Substitutions in an antibody Fv directed at a Parabacteroides johnsonii DUF4248 protein

The site on this target, a DUF4248 domain-containing protein from Parabacteroides johnsonii, posed a problem of mixed chemistry. Aromatic and aliphatic side chains lay among glutamates and arginines, spread over helices, loops and a short strand. A binder had to cover the nonpolar surface while compensating any polar groups that it cut off from water.

Target sequence: MQEATFRIRPYSKRELASLYFPETPTIDSTVSNLRLWIKRNGEVSEKLRETGYRTHSKIFTLRQVRILVEIFGEP

Starting Fv: VH: EVQLVESGGGLVQPGGSLRLSCAASGFTLYNKTIHWVRQAPGKGLEWVAYIKQIIGSTSYADSVKGRFTISADTSKNTAYLQMNSLRAEDTAVYYCARSSKVYIPEELVYTLIGFDYWGQGTLVTVSS VL: DIQMTQSPSSLSASVGDRVTITCRASQSISNFLAWYQQKPGKAPKLLIYSASNLQSGVPSRFSGSRSGTDFTLTISSLQPEDFATYYCQQIYGLPWTFGQGTKVEIK

Co-folded model of the target and the binder:
Amino acid sequence: MQEATFRIRPYSKRELASLYFPETPTIDSTVSNLRLWIKRNGEVSEKLRETGYRTHSKIFTLRQVRILVEIFGEP
Amino acid sequence: EVQLVESGGGLVQPGGSLRLSCAASGFTLYNKTIHWVRQAPGKGLEWVAYIKQIIGSTSYADSVKGRFTISADTSKNTAYLQMNSLRAEDTAVYYCARSSKVYIPEELVYTLIGFDYWGQGTLVTVSS
Amino acid sequence: DIQMTQSPSSLSASVGDRVTITCRASQSISNFLAWYQQKPGKAPKLLIYSASNLQSGVPSRFSGSRSGTDFTLTISSLQPEDFATYYCQQIYGLPWTFGQGTKVEIK
Repeated sequence: MQEATFRIRPYSKRELASLYFPETPTIDSTVSNLRLWIKRNGEVSEKLRETGYRTHSKIFTLRQVRILVEIFGEP
Repeated sequence: EVQLVESGGGLVQPGGSLRLSCAASGFTLYNKTIHWVRQAPGKGLEWVAYIKQIIGSTSYADSVKGRFTISADTSKNTAYLQMNSLRAEDTAVYYCARSSKVYIPEELVYTLIGFDYWGQGTLVTVSS
Repeated sequence: DIQMTQSPSSLSASVGDRVTITCRASQSISNFLAWYQQKPGKAPKLLIYSASNLQSGVPSRFSGSRSGTDFTLTISSLQPEDFATYYCQQIYGLPWTFGQGTKVEIK
């Protein structure tokens, strides 16, 4: 069970999305939700772009995870 | 100063509806998790629902699923609990509460500490 | 769901007594347990998190410990302001469940 802790480390996009959206029925839907939230948040999108993030990236680096947590909060 | 203030409680007949509000101050609720916890008169605490608005995440206890809806209005820094099809067993004081994690830099980890802030509660009585 | 069983349901004690309240989880919850104090007509107040860590502003006479799935809240020297109902809560997995409570009465 991961809800009581959240570690700052690299994550796959699938892994991190499932932590943010634990109630979403499918992994594809959870990834789509996270991608949509990133797209809709200009500050997150800009900061991620500065780190080399691309929409088709499958991995968030530690630095990118910190950016997400800074703005979205920890899962 | 962090505060949570509930309102909207009252007397309602079985089958009726009521909307509770939880006004937050001293923090932005958008990226925090807000819970509703209820306590029937003379009884213990029961978790009801949570919302984390920034990512649209919600969850409900089985006892209220399908009848209650938790939501938030970021512009008012307020969370809501819409309660429909009310039953006598829903009679309780309803608290809103914030869950928090503490960051431990040496371990690069956030760890949950439970409900660190609670409102004072609002009474809902479901009676004929 | 993870069940939390508290004991005793109630107790009476004198000022200065050492008071111990126990909470047992129906499965392993690691140290993800919180203790709350609730006085009549008031919201619960967080006392202990992670089984043994004292929340800021809580007097040092309160302490928590863990042995496997058994958790203990101890008040080392009971004070008049400590009469209240105490709840444990597992914060390991949803739904976050509470123990049924322990009422502490001052003689």

All structures and effects on binding described here were computed, and are best read as plausible estimates that no experiment has checked. Residues were numbered sequentially along each chain, without an antibody numbering scheme, and binder residues are marked heavy or light. Each step was compared with the baseline, the best design up to that point.

Step 1. Heavy N31->L, I55->L, S59->K and Y103->E were made together. Heavy I55 had rested against target Y20 and F21, and heavy S59 had hydrogen bonded to target E23, while the other two made only glancing contact. The variant ranked far worse and was dropped. Heavy L31 met target F72, heavy L55 lay on target Y20 and P22, and heavy E103 formed a salt bridge with target R66. However, the bond to target E23 disappeared and heavy I54 moved from target F72 to W37, changes that may have outweighed the gains.

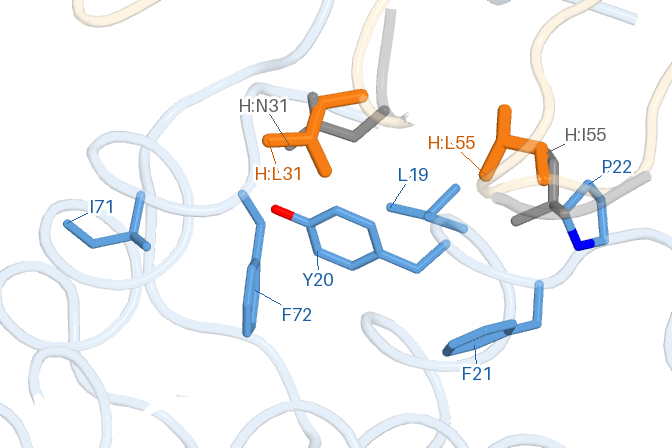
Heavy I55->L and N31->L near target Y20, F21, P22 and F72, with the old binder laid onto the new pose, old side chains in gray, new ones in orange and target residues in blue. These views use one predicted model apiece and draw its polar contacts as dashes; a bond that most other predictions lack is treated as absent in the text.

Step 2. Heavy Y50->R, I54->L and L112->K were combined with light F32->W. Heavy Y50 had grazed target P22, heavy I54 had contacted target F72, heavy L112 had paired its backbone with target A4, and light F32 had covered target A4 and T5. The set was computed to be highly unfavorable and was not kept. No reliable binding arrangement emerged, so contacts could not identify the cause.

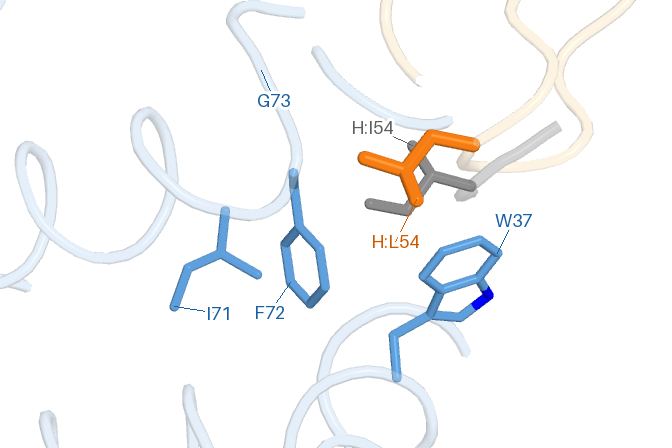
Heavy I54->L beside target W37, I71, F72 and G73.

Step 3. Heavy K101->Y replaced a CDR-H3 lysine that lay against target E74 and hydrogen bonded to the backbone of target E3 and P75. The substitution was predicted to be harmful, and the lysine stayed. Tyrosine reproduced the same contacts, which therefore did not explain the result. Losing a positive charge in acidic surroundings, or fitting a rigid ring there, may have carried a cost.

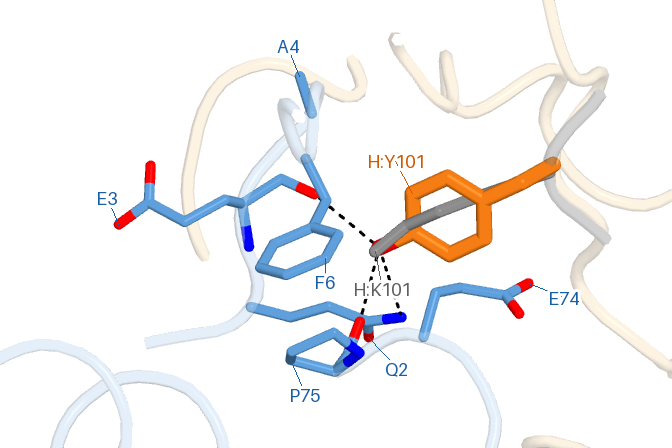
Heavy K101->Y among target E3, F6, E74 and P75.

Step 4. This step introduced heavy S57->T, E107->L and L108->G with light L94->S. Heavy L108 had shared a backbone hydrogen bond with target I8, and the others had been marginal to the interface. The modelled interface deteriorated, leaving the baseline unchanged. Heavy T57 bonded to the backbone of target Y20, the backbone of heavy L107 bonded to target R7, and heavy G108 kept the pairing with target I8. These contacts suggested no penalty, although glycine may have made CDR-H3 too flexible.

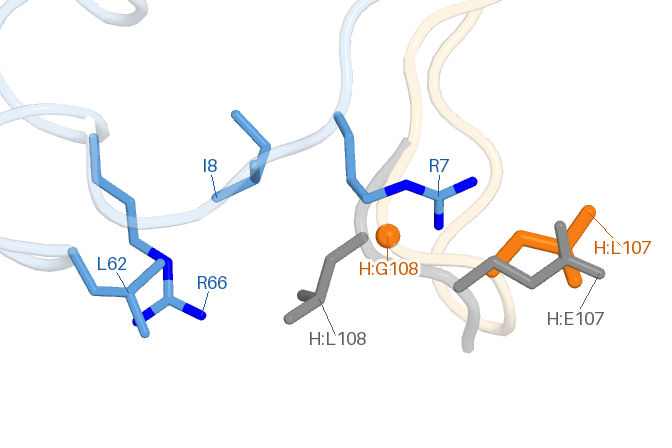
Heavy L108->G and E107->L near target R7, I8, L62 and R66.

Step 5. Heavy I55->F, S59->T, V109->I and Y110->V altered CDR-H2 and CDR-H3. The first three positions had contacted target Y20 and F21, E23, and R7, respectively. Heavy Y110 had nestled among target F6, I8, V69 and E74, with its backbone bonded to that of target F6. The variant was predicted to bind far more weakly and was discarded. It could not be placed on the target with confidence. Removal of the extensively packed tyrosine ring was a plausible cause, though it was not tested alone.

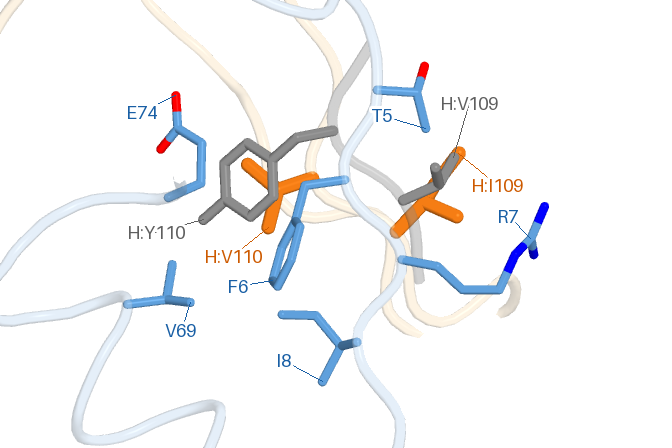
Heavy Y110->V and V109->I with target F6, R7, I8, V69 and E74.

Step 6. Heavy I55->S, L108->E and L112->S accompanied light S30->R. Heavy I55 had covered target Y20 and F21, heavy L108 and L112 had paired with the backbone of target I8 and A4, and light S30 had lacked a lasting contact. The combination ranked worse and was set aside. The backbone pairing survived and heavy E108 formed a salt bridge with target R66, but heavy S55 no longer reached target Y20 and heavy S59 lost target E23. Reduced nonpolar coverage and the missing hydrogen bond may both have contributed.

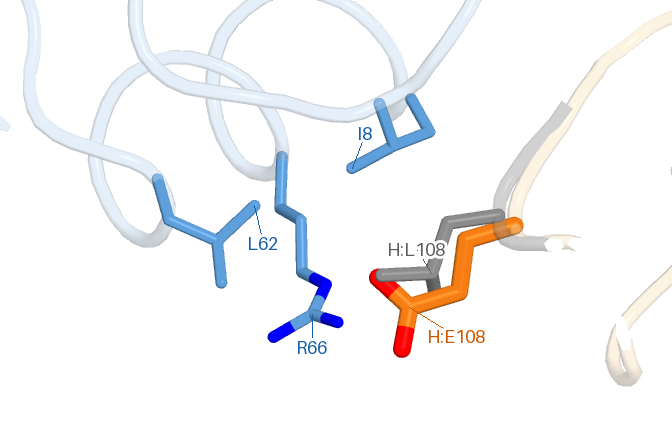
Heavy L108->E beside target I8, L62 and R66.

Step 7. Light G93->H added a side chain to a CDR-L3 position that had only brushed target M1. It was predicted to be harmless but of no benefit, and was not adopted. The histidine found no stable partner on the target, which probably explained the lack of effect.

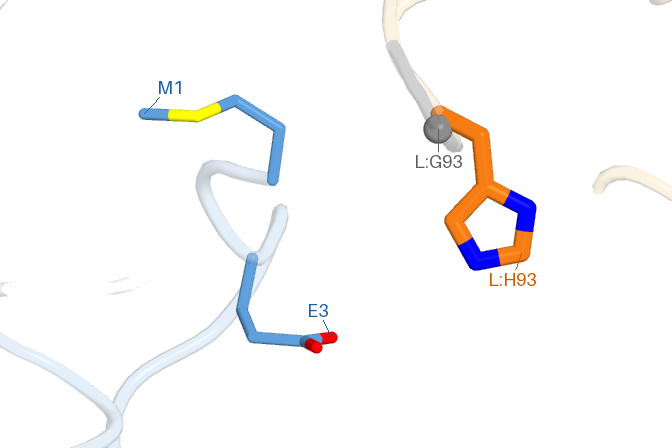
Light G93->H near target M1 and E3.

Step 8. Light L94->K changed the neighboring residue, which had likewise made only faint contact with target M1. The modelled interface improved, and this variant became the baseline. The lysine lay against target E3 and formed salt bridges with target E3 and E23. A flexible cation apparently suited these glutamates better than a nonpolar leucine did.

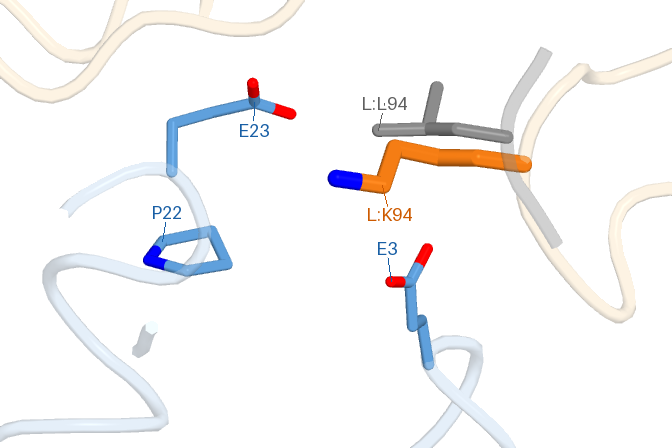
Light L94->K with target E3, P22 and E23.

Step 9. Heavy T33->Y, I54->A and K101->N were joined by light Y92->R. Heavy T33 had made no persistent contact, heavy I54 had touched target F72, heavy K101 had engaged target E74 and P75, and light Y92 had rested on target Q2. The set was computed to be favorable, and all four substitutions were carried forward. Heavy Y33 reached target P75, heavy A54 still met target F72, and heavy N101 hydrogen bonded to target E74. Heavy K52 gained a bond to the backbone of target F72, while light R92 took over the salt bridge to target E3 from light K94. A closer fit around the target's C-terminus may have helped, but no single substitution could be credited.

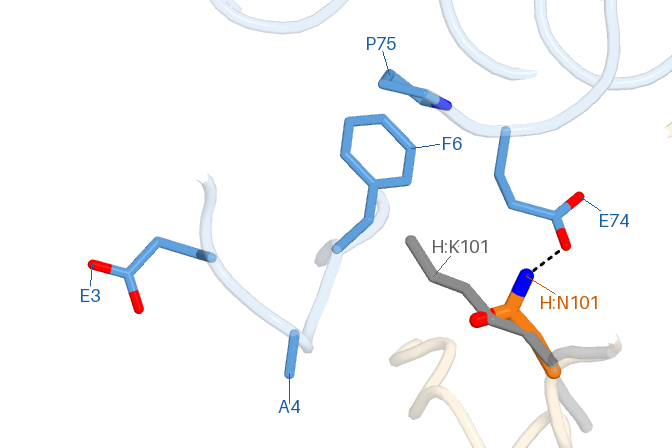
Heavy K101->N among target E3, F6, E74 and P75.

Step 10. Light F32->W enlarged the CDR-L1 ring lying over target A4 and T5. Predicted binding was essentially unchanged, so phenylalanine was retained. Tryptophan covered the same residues, suggesting that its extra surface found little to bury.

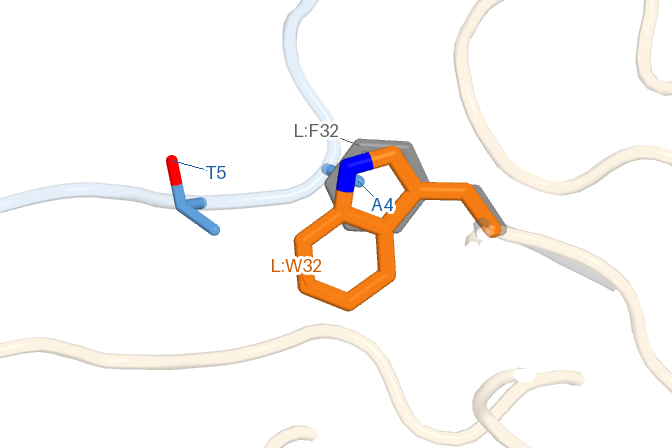
Light F32->W over target A4 and T5.

Step 11. Heavy Y50->K replaced a CDR-H2 tyrosine in slight contact with target P22. The variant ranked about level with the baseline and was not taken up. The lysine hydrogen bonded to target Q2, a gain perhaps offset by the cost of desolvating its charge or of losing the ring.

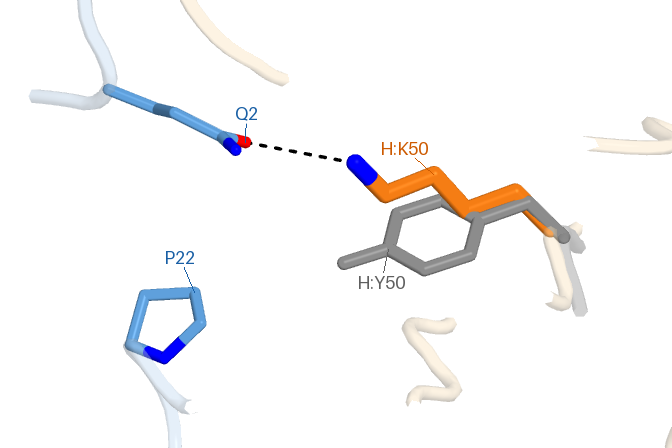
Heavy Y50->K near target Q2 and P22.

Step 12. Heavy L112->M changed a CDR-H3 residue that both packed against target A4 and paired with its backbone. The variant was predicted to bind more tightly and became the baseline. Methionine kept the same contacts, while heavy Y33 and Y50 gained hydrogen bonds to target Q2. The benefit thus seemed indirect: an unbranched nonpolar side chain may have let the target's N-terminal segment settle against the tyrosines.

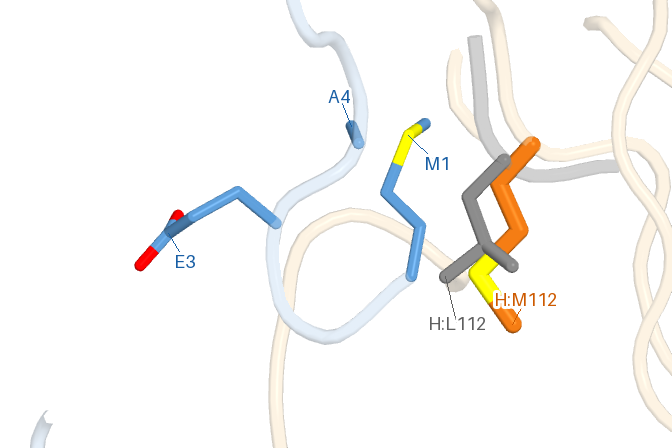
Heavy L112->M beside target M1, E3 and A4.

Step 13. Heavy Y33->L, K52->R, S57->F and T111->N were applied together. Heavy Y33 had contacted target M1, Q2 and P75, and heavy K52 had hydrogen bonded to the backbone of target F72, G73 and E74. The other two were peripheral. The set was predicted to be very harmful and was rejected. Without a dependable model of the complex, disturbed contacts at the target's two termini remained only a possible explanation.

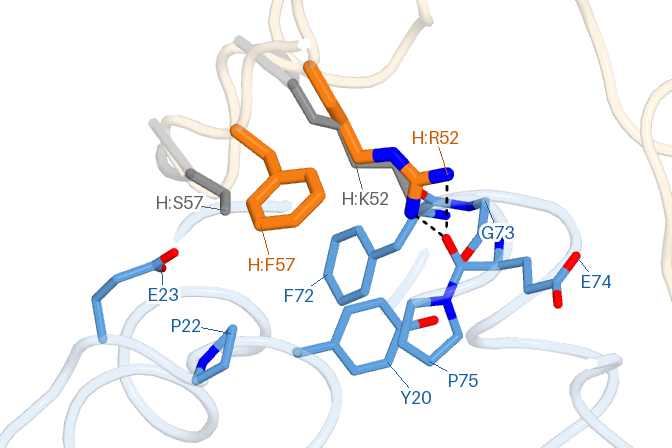
Heavy K52->R and S57->F near target Y20, P22, F72, G73 and E74.

Step 14. Heavy Y50->T, L108->F and Y110->Q were combined with light F32->A. Heavy Y50 had bonded to target Q2 and heavy L108 to the backbone of target I8. Heavy Y110 had sat among target M1, F6, I8, V69 and E74, and light F32 on target A4 and T5. The design ranked far worse, and the baseline stood. Its position on the target was uncertain. Stripping three aromatic rings from the interface probably sacrificed much packing, though their separate roles were unresolved.

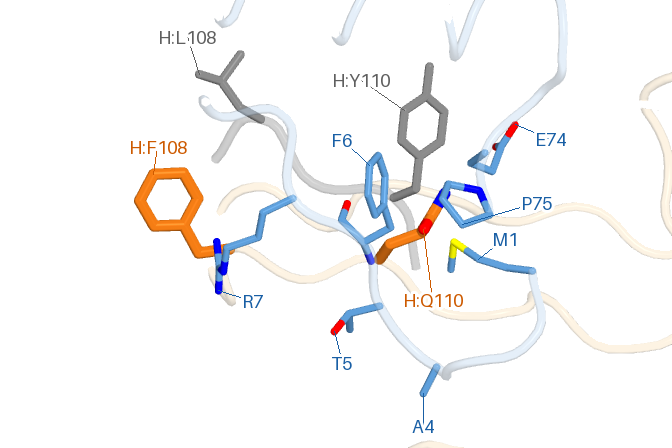
Heavy Y110->Q and L108->F with target M1, F6, R7 and E74.

Step 15. Heavy I55->V shortened a residue that lay against target Y20, F21 and F72 and bonded through its backbone to target W37. The change was computed to be neutral, and isoleucine was kept. Valine preserved all these contacts, although heavy N101 no longer packed against target E74. The aromatic patch seemed to tolerate a slightly smaller branched side chain.

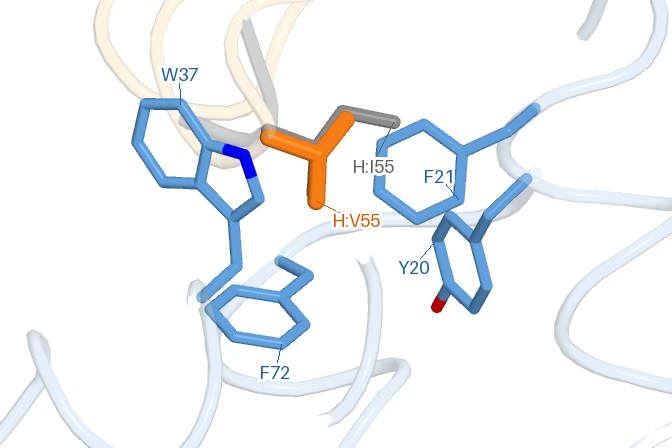
Heavy I55->V among target Y20, F21, W37 and F72.

Step 16. Heavy Y110->K was introduced with light R92->M, K94->T and W96->N. Heavy Y110 had occupied the largely nonpolar surface around target F6, I8 and V69. Light R92 and K94 had formed salt bridges with target E3 and E23, respectively, and light W96 had leaned on target Q2. The combination was computed to be strongly unfavorable and was abandoned. No trustworthy complex was obtained. Placing a charge on nonpolar surface and removing the glutamates' partners were both plausible causes.

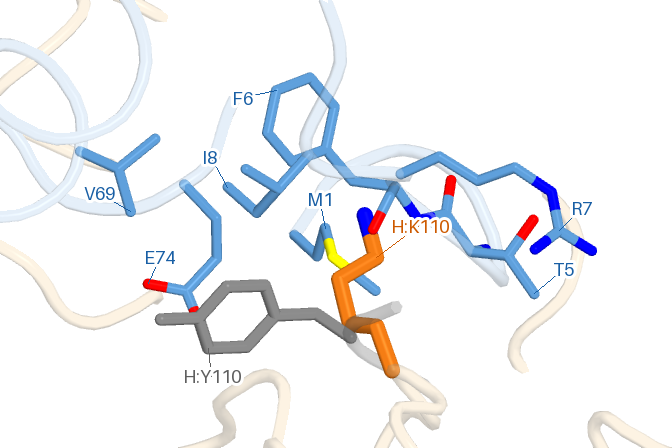
Heavy Y110->K with target M1, F6, I8, V69 and E74.

Step 17. Light F32->Y added a hydroxyl to the ring covering target A4 and T5. The modelled interface neither improved nor deteriorated appreciably, and the baseline was retained. Tyrosine made the same contacts, as tryptophan had, implying that any of these aromatic faces could serve.

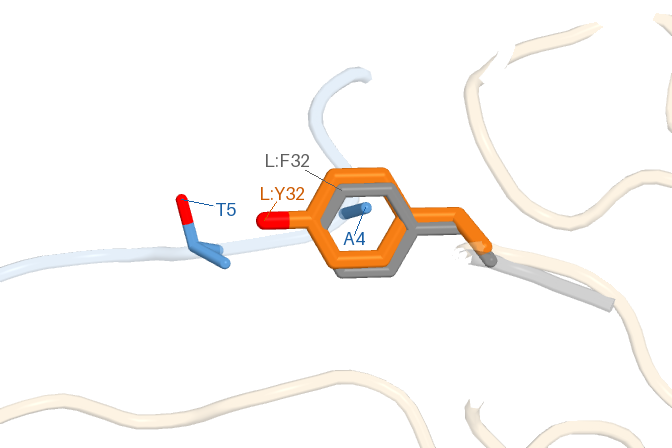
Light F32->Y over target A4 and T5.

Step 18. Heavy N101->L replaced an amide that touched target M1 and hydrogen bonded to target E74. The variant was predicted to bind more weakly, so asparagine stayed. Leucine lost these contacts and merely skimmed target A4, while heavy Y33 and Y50 lost their bonds to target Q2. A nonpolar side chain of similar size could not satisfy the glutamate, and it apparently unsettled the nearby polar network.

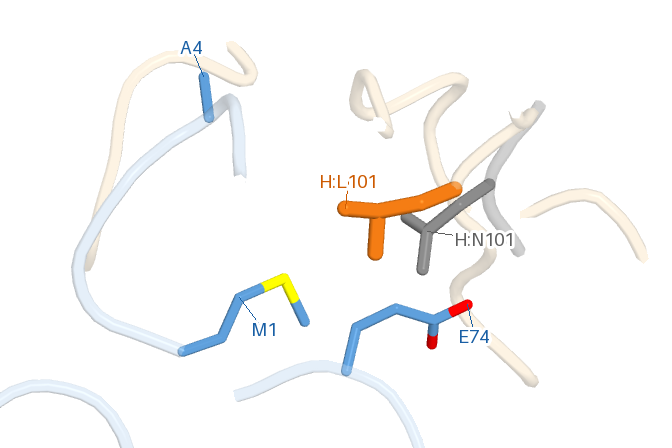
Heavy N101->L near target M1, A4 and E74.

The best design overall came from step 12. It carried heavy T33->Y, I54->A, K101->N and L112->M with light Y92->R and L94->K. It ranked far better than the starting Fv, and its interface was predicted with confidence.

Final Fv: VH: EVQLVESGGGLVQPGGSLRLSCAASGFTLYNKYIHWVRQAPGKGLEWVAYIKQAIGSTSYADSVKGRFTISADTSKNTAYLQMNSLRAEDTAVYYCARSSNVYIPEELVYTMIGFDYWGQGTLVTVSS VL: DIQMTQSPSSLSASVGDRVTITCRASQSISNFLAWYQQKPGKAPKLLIYSASNLQSGVPSRFSGSRSGTDFTLTISSLQPEDFATYYCQQIRGKPWTFGQGTKVEIK

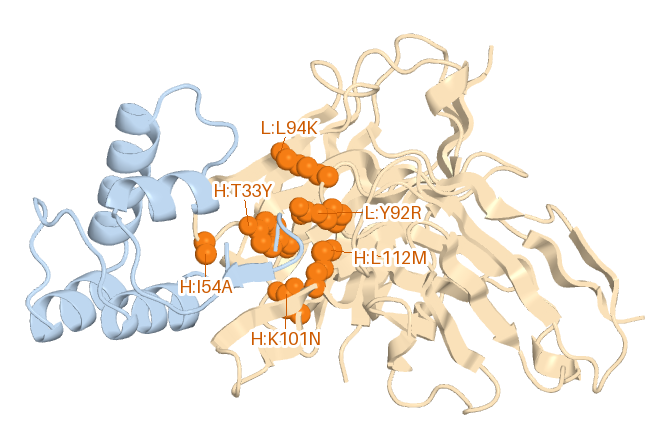
The final complex, with the target in pale blue, the binder in pale orange and side chains that differ from the start as orange spheres.

The predictions favored a binder whose CDR-H3 ran along the target's N-terminal segment, with heavy L108, Y110 and M112 pairing backbone to backbone with target I8, F6 and A4. Methionine was preferred to leucine at heavy 112, and tyrosine at heavy 110 covered target F6, I8 and V69. Further packing came from isoleucine or valine at heavy 55, against target Y20, F21 and F72, and from an aromatic ring at light 32.

Around this core, the predictions favored cations facing the glutamates, most clearly lysine at light 94 near target E23, accompanied by arginine at light 92 near target E3. Hydrogen-bonding side chains completed the interface: heavy Y33 and Y50 for target Q2, heavy S59 for target E23, heavy N101 for target E74, and heavy K52 for the target's C-terminal backbone. Leucine and tyrosine at heavy 101 were each disfavored on their own. Every variant that replaced heavy Y110, L108 or S59 also ranked worse, always alongside other substitutions, so the case for leaving those residues intact was suggestive only.